# Substitutions in a nanobody against a Glomeromycetes protein

The target is a ribosomal protein/NADH dehydrogenase domain-containing protein from Glomeromycetes.

Target sequence: MSKNIVKKIPISNLSRKIIDLRTGLGAVKLKPVVKKISLVYSVKNDNAGARYFKKENLPRIIYNNPGLPIEVSVLKEKGVKPTLTIEFDNSKDEIIDLTKKMSEDICIEFIQITDAKPAILI

Starting nanobody, numbered sequentially along the chain: EVQLAESGGGLVEPGGSLRLSCAASGRISRILSMGWGRQAPGKQRELVATIRSTGRTRYVDSVKGRFTISRDNAKNTVYLQMNSLKPEDTAVYYCNAIYYDANGGFDNSWGQGTQVTVSS

This is the structural model for those sequences.
């Protein structure tokens, strides 16, 4: 544990999955003012970034923020603008336009807007 | 482990200009984003400007057209050119970096801050 500089933990598929959820991009703790997250995109558009954000980054956000309402709407019609909406307790919602963004960019923008911190202290 | 070294703050008259610099050093595997936030007395820190490793920039509305963020990839250094400064820009300005360290850990780090004061 204290000597796990390169994450040399006893290997099981579950243990490796948990380490990935705790340490990867999106493994953040959100401030209590963040009340809900909503992701919307269409499979009929060029929305690779939104799809990969849902697949790769969002599970880490979910894992590290138990009880946070997270809504995902995957639509089948063309012309749907991909968005990530962040609802705050005492301020206006923030809406991130995901058009032509890579999943890494989406996650970084999310972290910046929420001022989120890593779930594990370094 | 990772250090953010800020400079360039000071006292300036309204309408004046300042240029902030921040160099990131230490055991960094990959920088994803650098930027600047500011905190005025009695207020929460707000993000002011960011720049991705790819060159993409973002600004808060209150500084658009007046502030320009740029970087020197070779030096892991980010700059904030602040023009047409207003008393409302008075704050401690903090360097921000989002990065992977040499151990593969993700971090969202802030520097120690540099004071910018705009007053007559």
């Amino acid at each position: 544990m204290s000597k796990n500089i390169v994450k040399k933990i006893p290997i099981s598929n579950l243990s490796r999955k948990i380490i990935d959820l705790r340490t990867g991009l999106g493994a953040v703790k959100l401030k209590p003012v963040v009340k809900k997250i909503s992701l919307v995109y269409s499979v009929k558009n060029d929305n690779a970034g939104a799809r990969y954000f849902k697949k790769e980054n969002l599970p880490r956000i979910i894992y590290n923020n138990p009880g946070l309402p997270i809504e995902v709407s995957v639509l089948k019609e063309k012309g749907v603008k991909p968005t990530l909406t962040i609802e705050f307790d005492n301020s206006k919602d923030e809406i991130i336009d995901l058009t032509k963004k890579m999943s890494e960019d989406i996650c970084i923008e999310f972290i910046q807007i929420t001022d989120a911190k890593p779930a594990i202290l370094i | 482990e990772v250090q953010l070294a800020e400079s360039g703050g000071g006292l300036v008259e309204p309408g004046g200009s300042l240029r902030l610099s921040c160099a990131a050093s230490g055991r960094i595997s990959r920088i994803l984003s650098m930027g600047w936030g500011r905190q005025a007395p009695g207020k929460q820190r707000e993000l002011v400007a960011t720049i991705r490793s790819t060159g993409r920039t973002r600004y808060v509305d209150s500084v658009k057209g007046r502030f320009t963020i740029s970087r020197d990839n070779a030096k892991n250094t980010v700059y904030l050119q602040m023009n047409s400064l207003k008393p409302e820009d008075t704050a401690v300005y903090y360097c921000n970096a989002i990065y992977y360290d040499a151990n593969g850990g993700f971090d969202n780090s802030w520097g120690q801050g540099t004071q910018v004061t705009v007053s007559s």

Every structure and outcome here is a computed prediction, not a laboratory measurement.

1. The sequence containing Gly104→Asn, in CDR3, is predicted to bind far more loosely than the starting nanobody, our first reference. Both residues only graze the target's Thr23, though the binder's Arg45 loses its salt bridge to Asp115. The local contacts do not explain the drop; perhaps the loop needs glycine's backbone freedom. Gly104 stays.

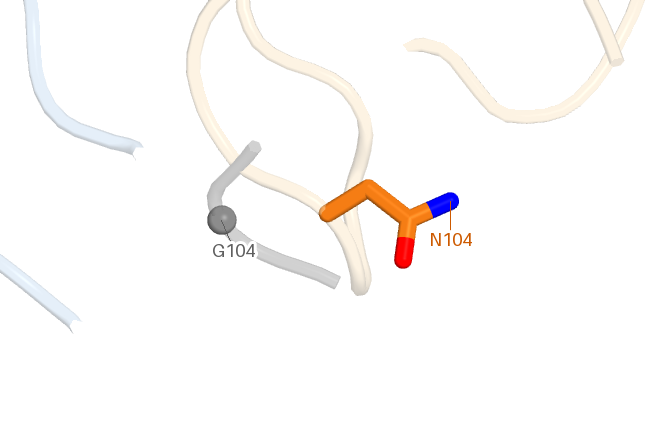
Gly104→Asn, with the old binder laid onto the new pose and no target residue near enough to draw; close-ups show old side chains in gray, new ones in orange and target residues in blue. Only one of the repeated predictions is pictured each time, with dashes for its possible hydrogen bonds; the discussion ignores those that don't recur across predictions.

2. The Arg52→Gly variant is expected to bind about as well as the reference. In CDR2, arginine forms salt bridges with the target's Glu104 and Asp105 and rests against Ile108, whereas glycine makes no lasting contact. Those charge pairs apparently add little overall, possibly because exposed charges are nearly as comfortable in water. The reference is unchanged.

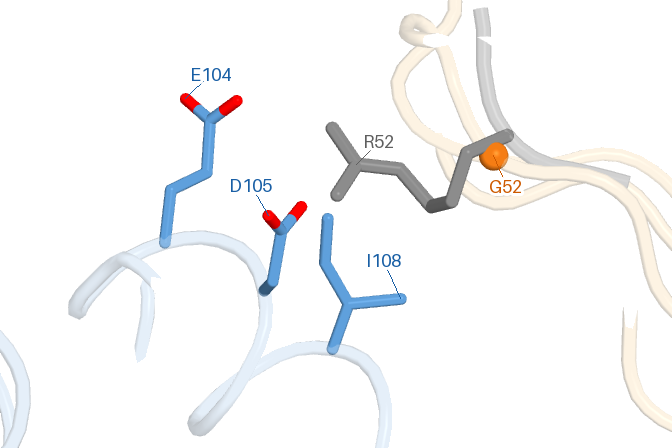
Arg52→Gly beside the target's Glu104, Asp105 and Ile108.

3. With Thr50→Ala, predicted affinity stays about where it was. This CDR2 threonine lies against the target's Gln112, which the shorter alanine hardly reaches. Meanwhile the binder's Arg52 settles against Asp105 and its Arg58 against Ile113, which may make up the difference. Thr50 is kept.

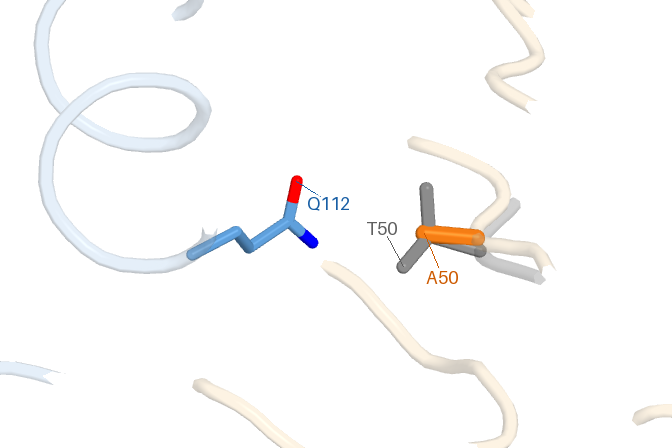
Thr50→Ala near the target's Gln112.

4. The binder carrying Tyr100→His roughly matches the reference in modelled binding. The CDR3 tyrosine only brushes the target's Leu25, and histidine has no persistent partner, so there seems little to lose. The binder's Phe106 picks up contacts with Gly24 and Ala27 without a clear benefit. The substitution is not carried forward.

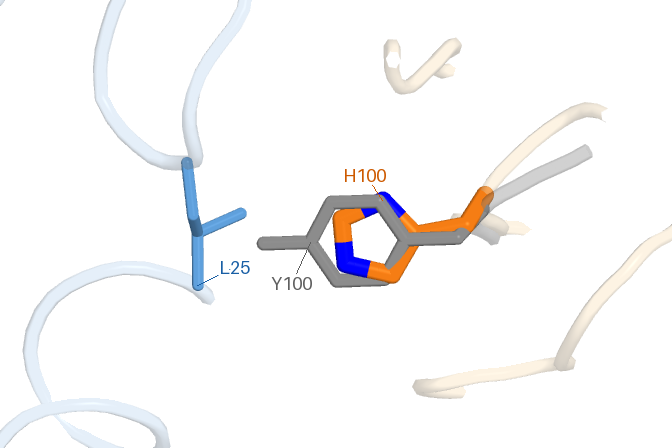
Tyr100→His near the target's Leu25.

5. Swapping in Leu32→Tyr is predicted to make a much weaker binder. This CDR1 leucine nestles against the target's hydrophobic Leu25 and Ile108. Tyrosine keeps those partners and adds Glu104, while the binder's Asn96 gains a hydrogen bond to Gln112 and its Ile98 reaches Ile108. The added contacts do not account for the loss, but a bulky, polar-tipped ring may fit this spot poorly. Leu32 stays.

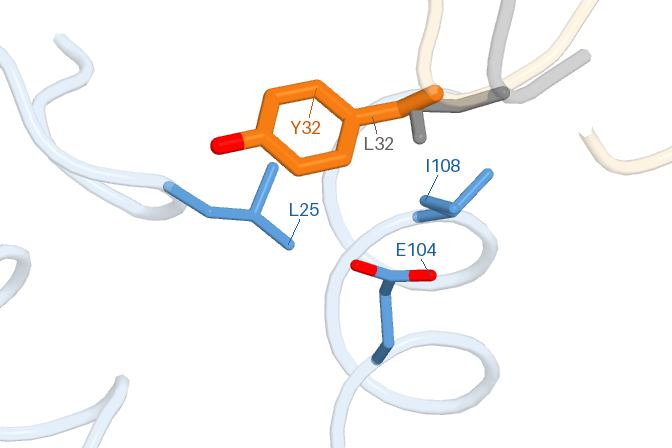
Leu32→Tyr with the target's Leu25, Glu104 and Ile108.

6. Predicted binding of the Leu32→Ile variant is severely impaired. Isoleucine still meets the target's Ile108 but lets go of Leu25, and the binder's Phe106 loses touch with Pro118. Isoleucine is the same size as leucine but branches closer to the backbone. Together with the tyrosine result, this suggests that the site selects for shape as well as hydrophobicity. Leucine is retained.

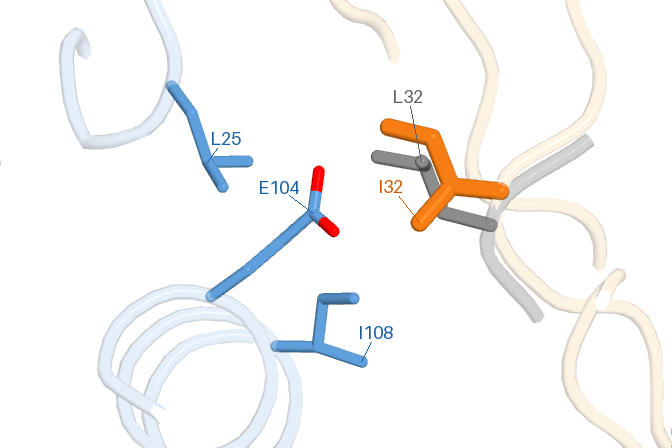
Leu32→Ile with the target's Leu25, Glu104 and Ile108.

7. The sequence containing Arg52→Phe is predicted to bind more tightly and becomes the reference. Arginine's salt bridges give way to a ring lying against Asp105, Ile108 and Glu109 on the target helix. Elsewhere in the binder, Leu47 reaches Ile113, and Thr50 replaces Ser33 as the hydrogen-bond partner of Gln112. Since glycine showed the charge to be dispensable, the gain plausibly comes from covering more of the helix, along with these small rearrangements.

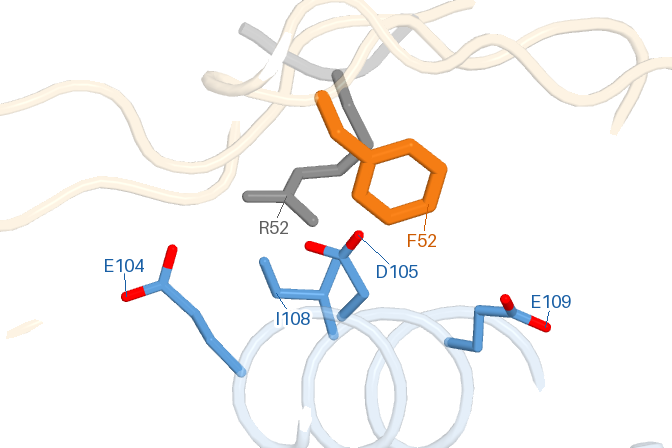
Arg52→Phe with the target's Glu104, Asp105, Ile108 and Glu109.

8. The Phe106→Tyr variant is expected to bind far worse. This CDR3 phenylalanine sits among the target's Gly24, Leu25, Ala27, Val28, Ile111 and Pro118. Tyrosine gains a hydrogen bond to the backbone of Lys117 but gives up Gly24, Leu25 and Ala27. Accommodating a hydroxyl at the ring's tip may pull the side chain out of its best position in this largely nonpolar pocket. The reference keeps Phe106.

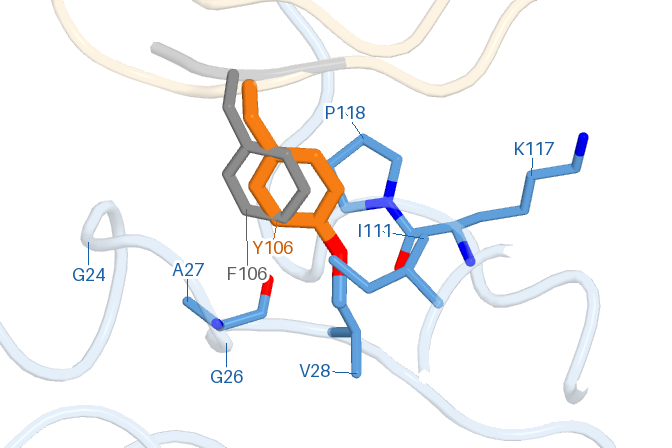
Phe106→Tyr among the target's Gly24, Ala27, Val28, Ile111, Lys117 and Pro118.

9. With Arg30→Trp, computed affinity falls sharply. The CDR1 arginine forms a salt bridge with the target's Glu104, while tryptophan finds no stable partner. The binder's Leu32 also slips off Leu25, and its Arg58 comes close to the similarly charged Lys101. This charge pair may matter more now that position 52 no longer pairs with Glu104, although tryptophan's bulk could also be responsible. Arg30 stays.

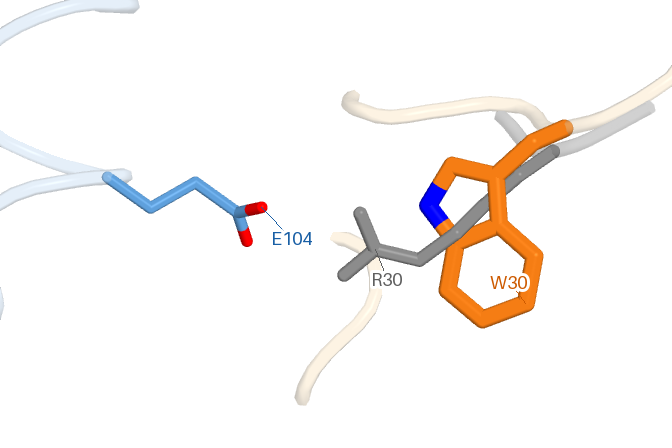
Arg30→Trp near the target's Glu104.

10. The binder carrying Phe52→Leu is about level with the reference in predicted binding. Leucine holds on to the target's Asp105 and Ile108 but falls short of Glu109. The Gln112 hydrogen bond returns from the binder's Thr50 to Ser33, and its Leu32 and Leu47 lose contact with Leu25 and Ile113, respectively. The interface seems able to absorb these shifts. Phe52 remains.

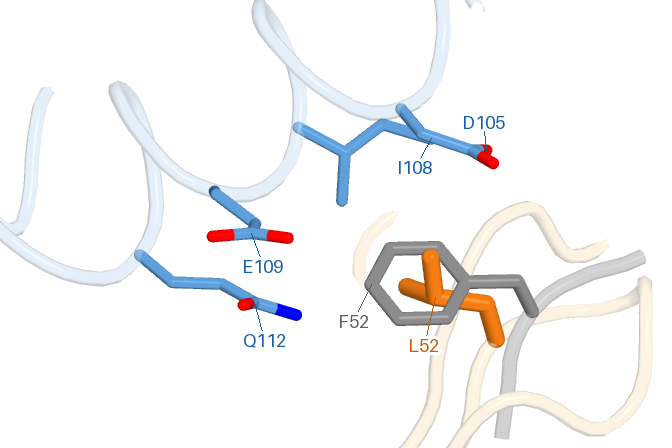
Phe52→Leu with the target's Asp105, Ile108, Glu109 and Gln112.

11. Swapping in Gly105→Leu gives a stronger binder in the prediction, and this design becomes the reference. The CDR3 glycine has no lasting contact, whereas leucine reaches the target's Thr23 and its C-terminal Ile122. The neighboring Phe106 loses its contact with Ile111, but covering fresh surface with a nonpolar side chain appears to outweigh that.

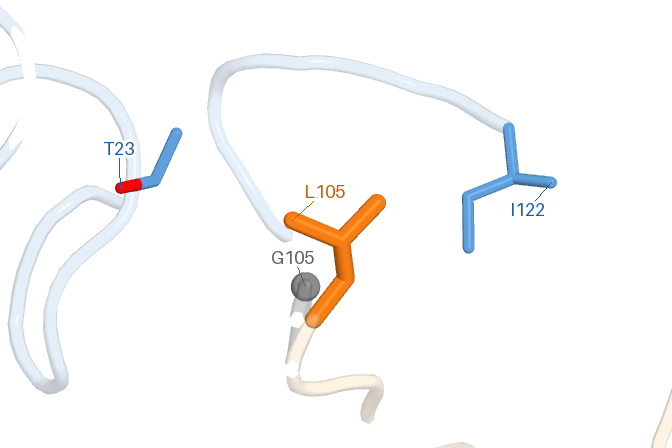
Gly105→Leu with the target's Thr23 and Ile122.

12. Modelled binding of the Ile98→Val variant is greatly impaired. This CDR3 isoleucine presses against Ile111 and Gln112 on the target helix. Valine, shorter by one carbon, touches Ile108 instead. The binder's Phe106 regains Ile111, but its Asn108 loses a backbone hydrogen bond to Lys117. Isoleucine's extra reach probably helps seat CDR3 against the helix, and it is kept.

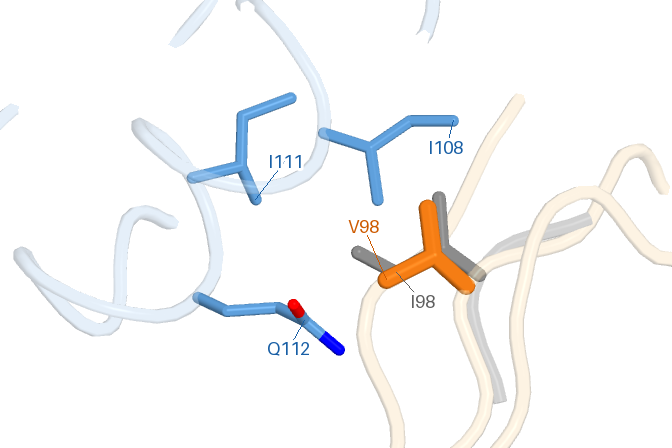
Ile98→Val with the target's Ile108, Ile111 and Gln112.

13. The sequence containing Phe52→Asn is predicted to bind about as tightly as the reference. The small polar side chain only skims the target's Asp105, abandoning Ile108 and Glu109. The binder's Ser33 again takes over the Gln112 hydrogen bond, and its Leu47 leaves Ile113. Losing the ring costs surprisingly little, suggesting that the main grip lies elsewhere. The reference is unchanged.

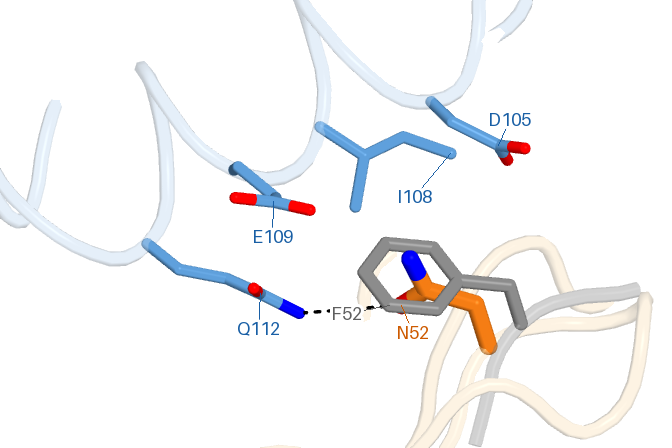
Phe52→Asn with the target's Asp105, Ile108, Glu109 and Gln112.

14. The Phe106→Trp variant is expected to bind better and is adopted as the reference. Tryptophan keeps the target's Leu25, Val28 and Pro118, gives up Ala27, and extends to Ile111 and Lys117. It also hydrogen-bonds to the backbone at Thr23 and Gly24, where phenylalanine only lay against Gly24. The larger indole likely fills the pocket more fully, with its NH suitably placed for the backbone at the rim.

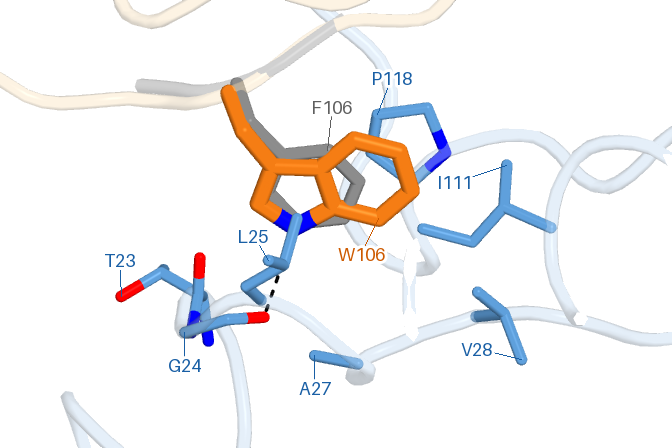
Phe106→Trp among the target's Thr23, Gly24, Leu25, Ala27, Val28, Ile111 and Pro118.

15. With Trp106→Tyr, predicted affinity drops steeply. Tyrosine touches the target's Gly24, Leu25, Ala27, Val28 and Pro118, but loses Ile111 and Lys117 and trades tryptophan's hydrogen bonds for one to the Ala27 backbone. The binder's Thr50 also sits less snugly against Gln112. Tyrosine has now fared badly with different backbone partners, which suggests that its hydroxyl is awkward here even when it finds a hydrogen bond. Trp106 stays.

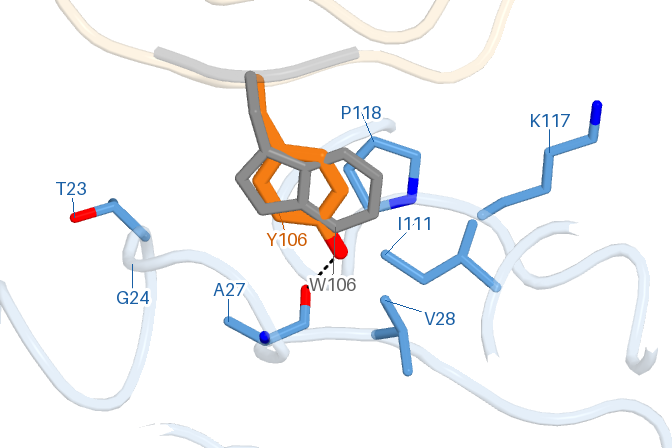
Trp106→Tyr among the target's Thr23, Gly24, Ala27, Val28, Ile111, Lys117 and Pro118.

16. The binder carrying Arg56→Asn is on a par with the reference in computed binding. This CDR2 arginine forms a salt bridge with the target's Asp105 and lies alongside Lys101, while asparagine only grazes Asp105. The attraction may be offset by the nearby positive lysine or by competition from water. Arg56 is kept.

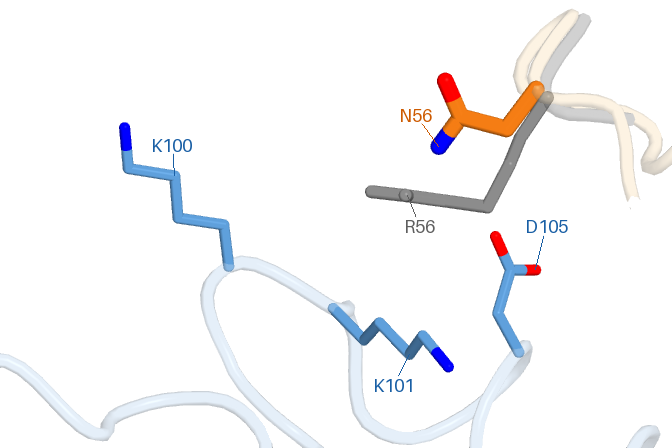
Arg56→Asn near the target's Lys100, Lys101 and Asp105.

17. Swapping in Phe52→Leu, now alongside Leu105 and Trp106, leaves a binder predicted to be about equally good. Leucine again contacts the target's Asp105 and Ile108 without reaching Glu109. The binder's Ser33 replaces Thr50 in bonding to Gln112, and its Thr54 loses a hydrogen bond to Asp105. The position appears just as tolerant with the altered CDR3, and Phe52 stays.

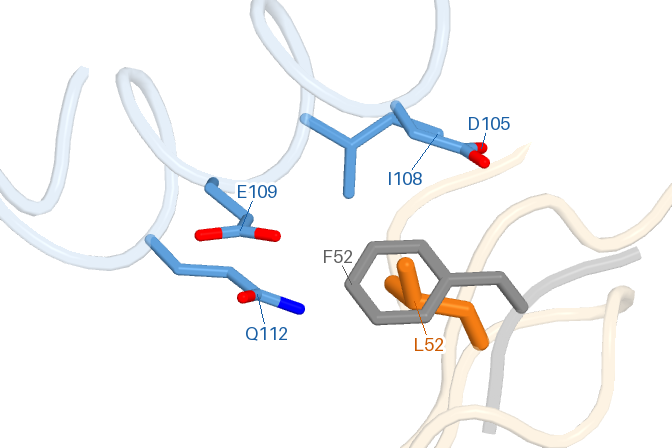
Phe52→Leu with the target's Asp105, Ile108, Glu109 and Gln112.

18. Predicted binding of the Phe52→Arg variant is essentially unchanged. The original arginine restores its salt bridges to the target's Glu104 and Asp105 and still touches Ile108, while the binder's hydrogen bonds shift as they did with leucine. Phenylalanine's earlier advantage does not reappear, so it may depend on the rest of the binder; the contacts do not say why. The reference keeps Phe52.

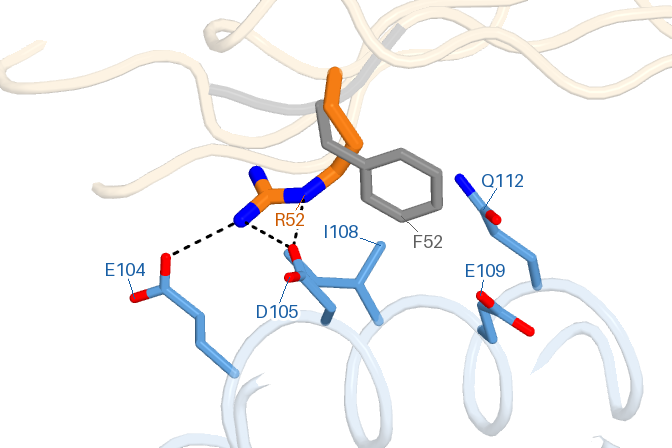
Phe52→Arg with the target's Glu104, Asp105, Ile108, Glu109 and Gln112.

The best design overall is design 14, carrying Arg52→Phe/Gly105→Leu/Phe106→Trp. It has a confidently modelled interface and is predicted to bind far better than the starting nanobody.

Final sequence: EVQLAESGGGLVEPGGSLRLSCAASGRISRILSMGWGRQAPGKQRELVATIFSTGRTRYVDSVKGRFTISRDNAKNTVYLQMNSLKPEDTAVYYCNAIYYDANGLWDNSWGQGTQVTVSS

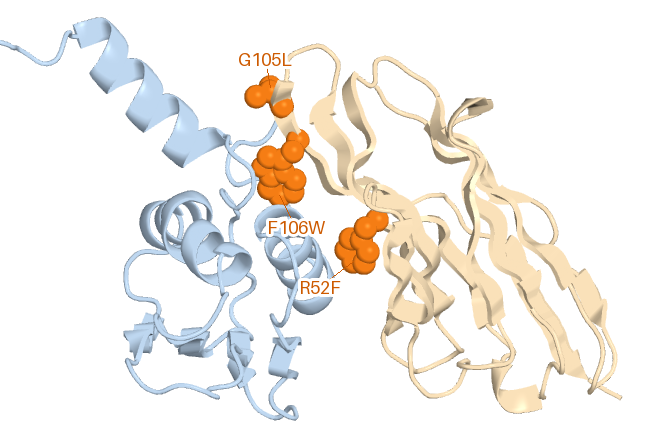
The whole final complex, with the target in pale blue, the binder in pale orange and the side chains that differ from the start as orange spheres.

The predictions favor a binder that closely fits the nonpolar surface formed by the target's Leu25, Val28, Ile108, Ile111 and Pro118. Binder position 106 does best with tryptophan, which combines a broad ring with hydrogen bonding to the target backbone. Leucine at 105 adds contact around Thr23. Leu32 and Ile98 seem to need their particular shapes, since even close chemical relatives bring large predicted losses.

Among the charged residues tested, the predictions favor keeping Arg30 opposite the target's Glu104. The salt bridges from binder positions 52 and 56 look optional, and those from Arg45 to Asp115 and Arg58 to Glu109 are never tested directly. Phenylalanine is a reasonable choice at 52, but that position is forgiving, and the substitutions tried at 50 and 100 also make little difference.

The choices to avoid in the binder, by these predictions, are tyrosine at 106, tyrosine or isoleucine at 32, valine at 98, tryptophan at 30 and asparagine in place of Gly104. On this target, the fit of the nonpolar side chains appears to be a better guide than the addition of a salt bridge or hydrogen bond.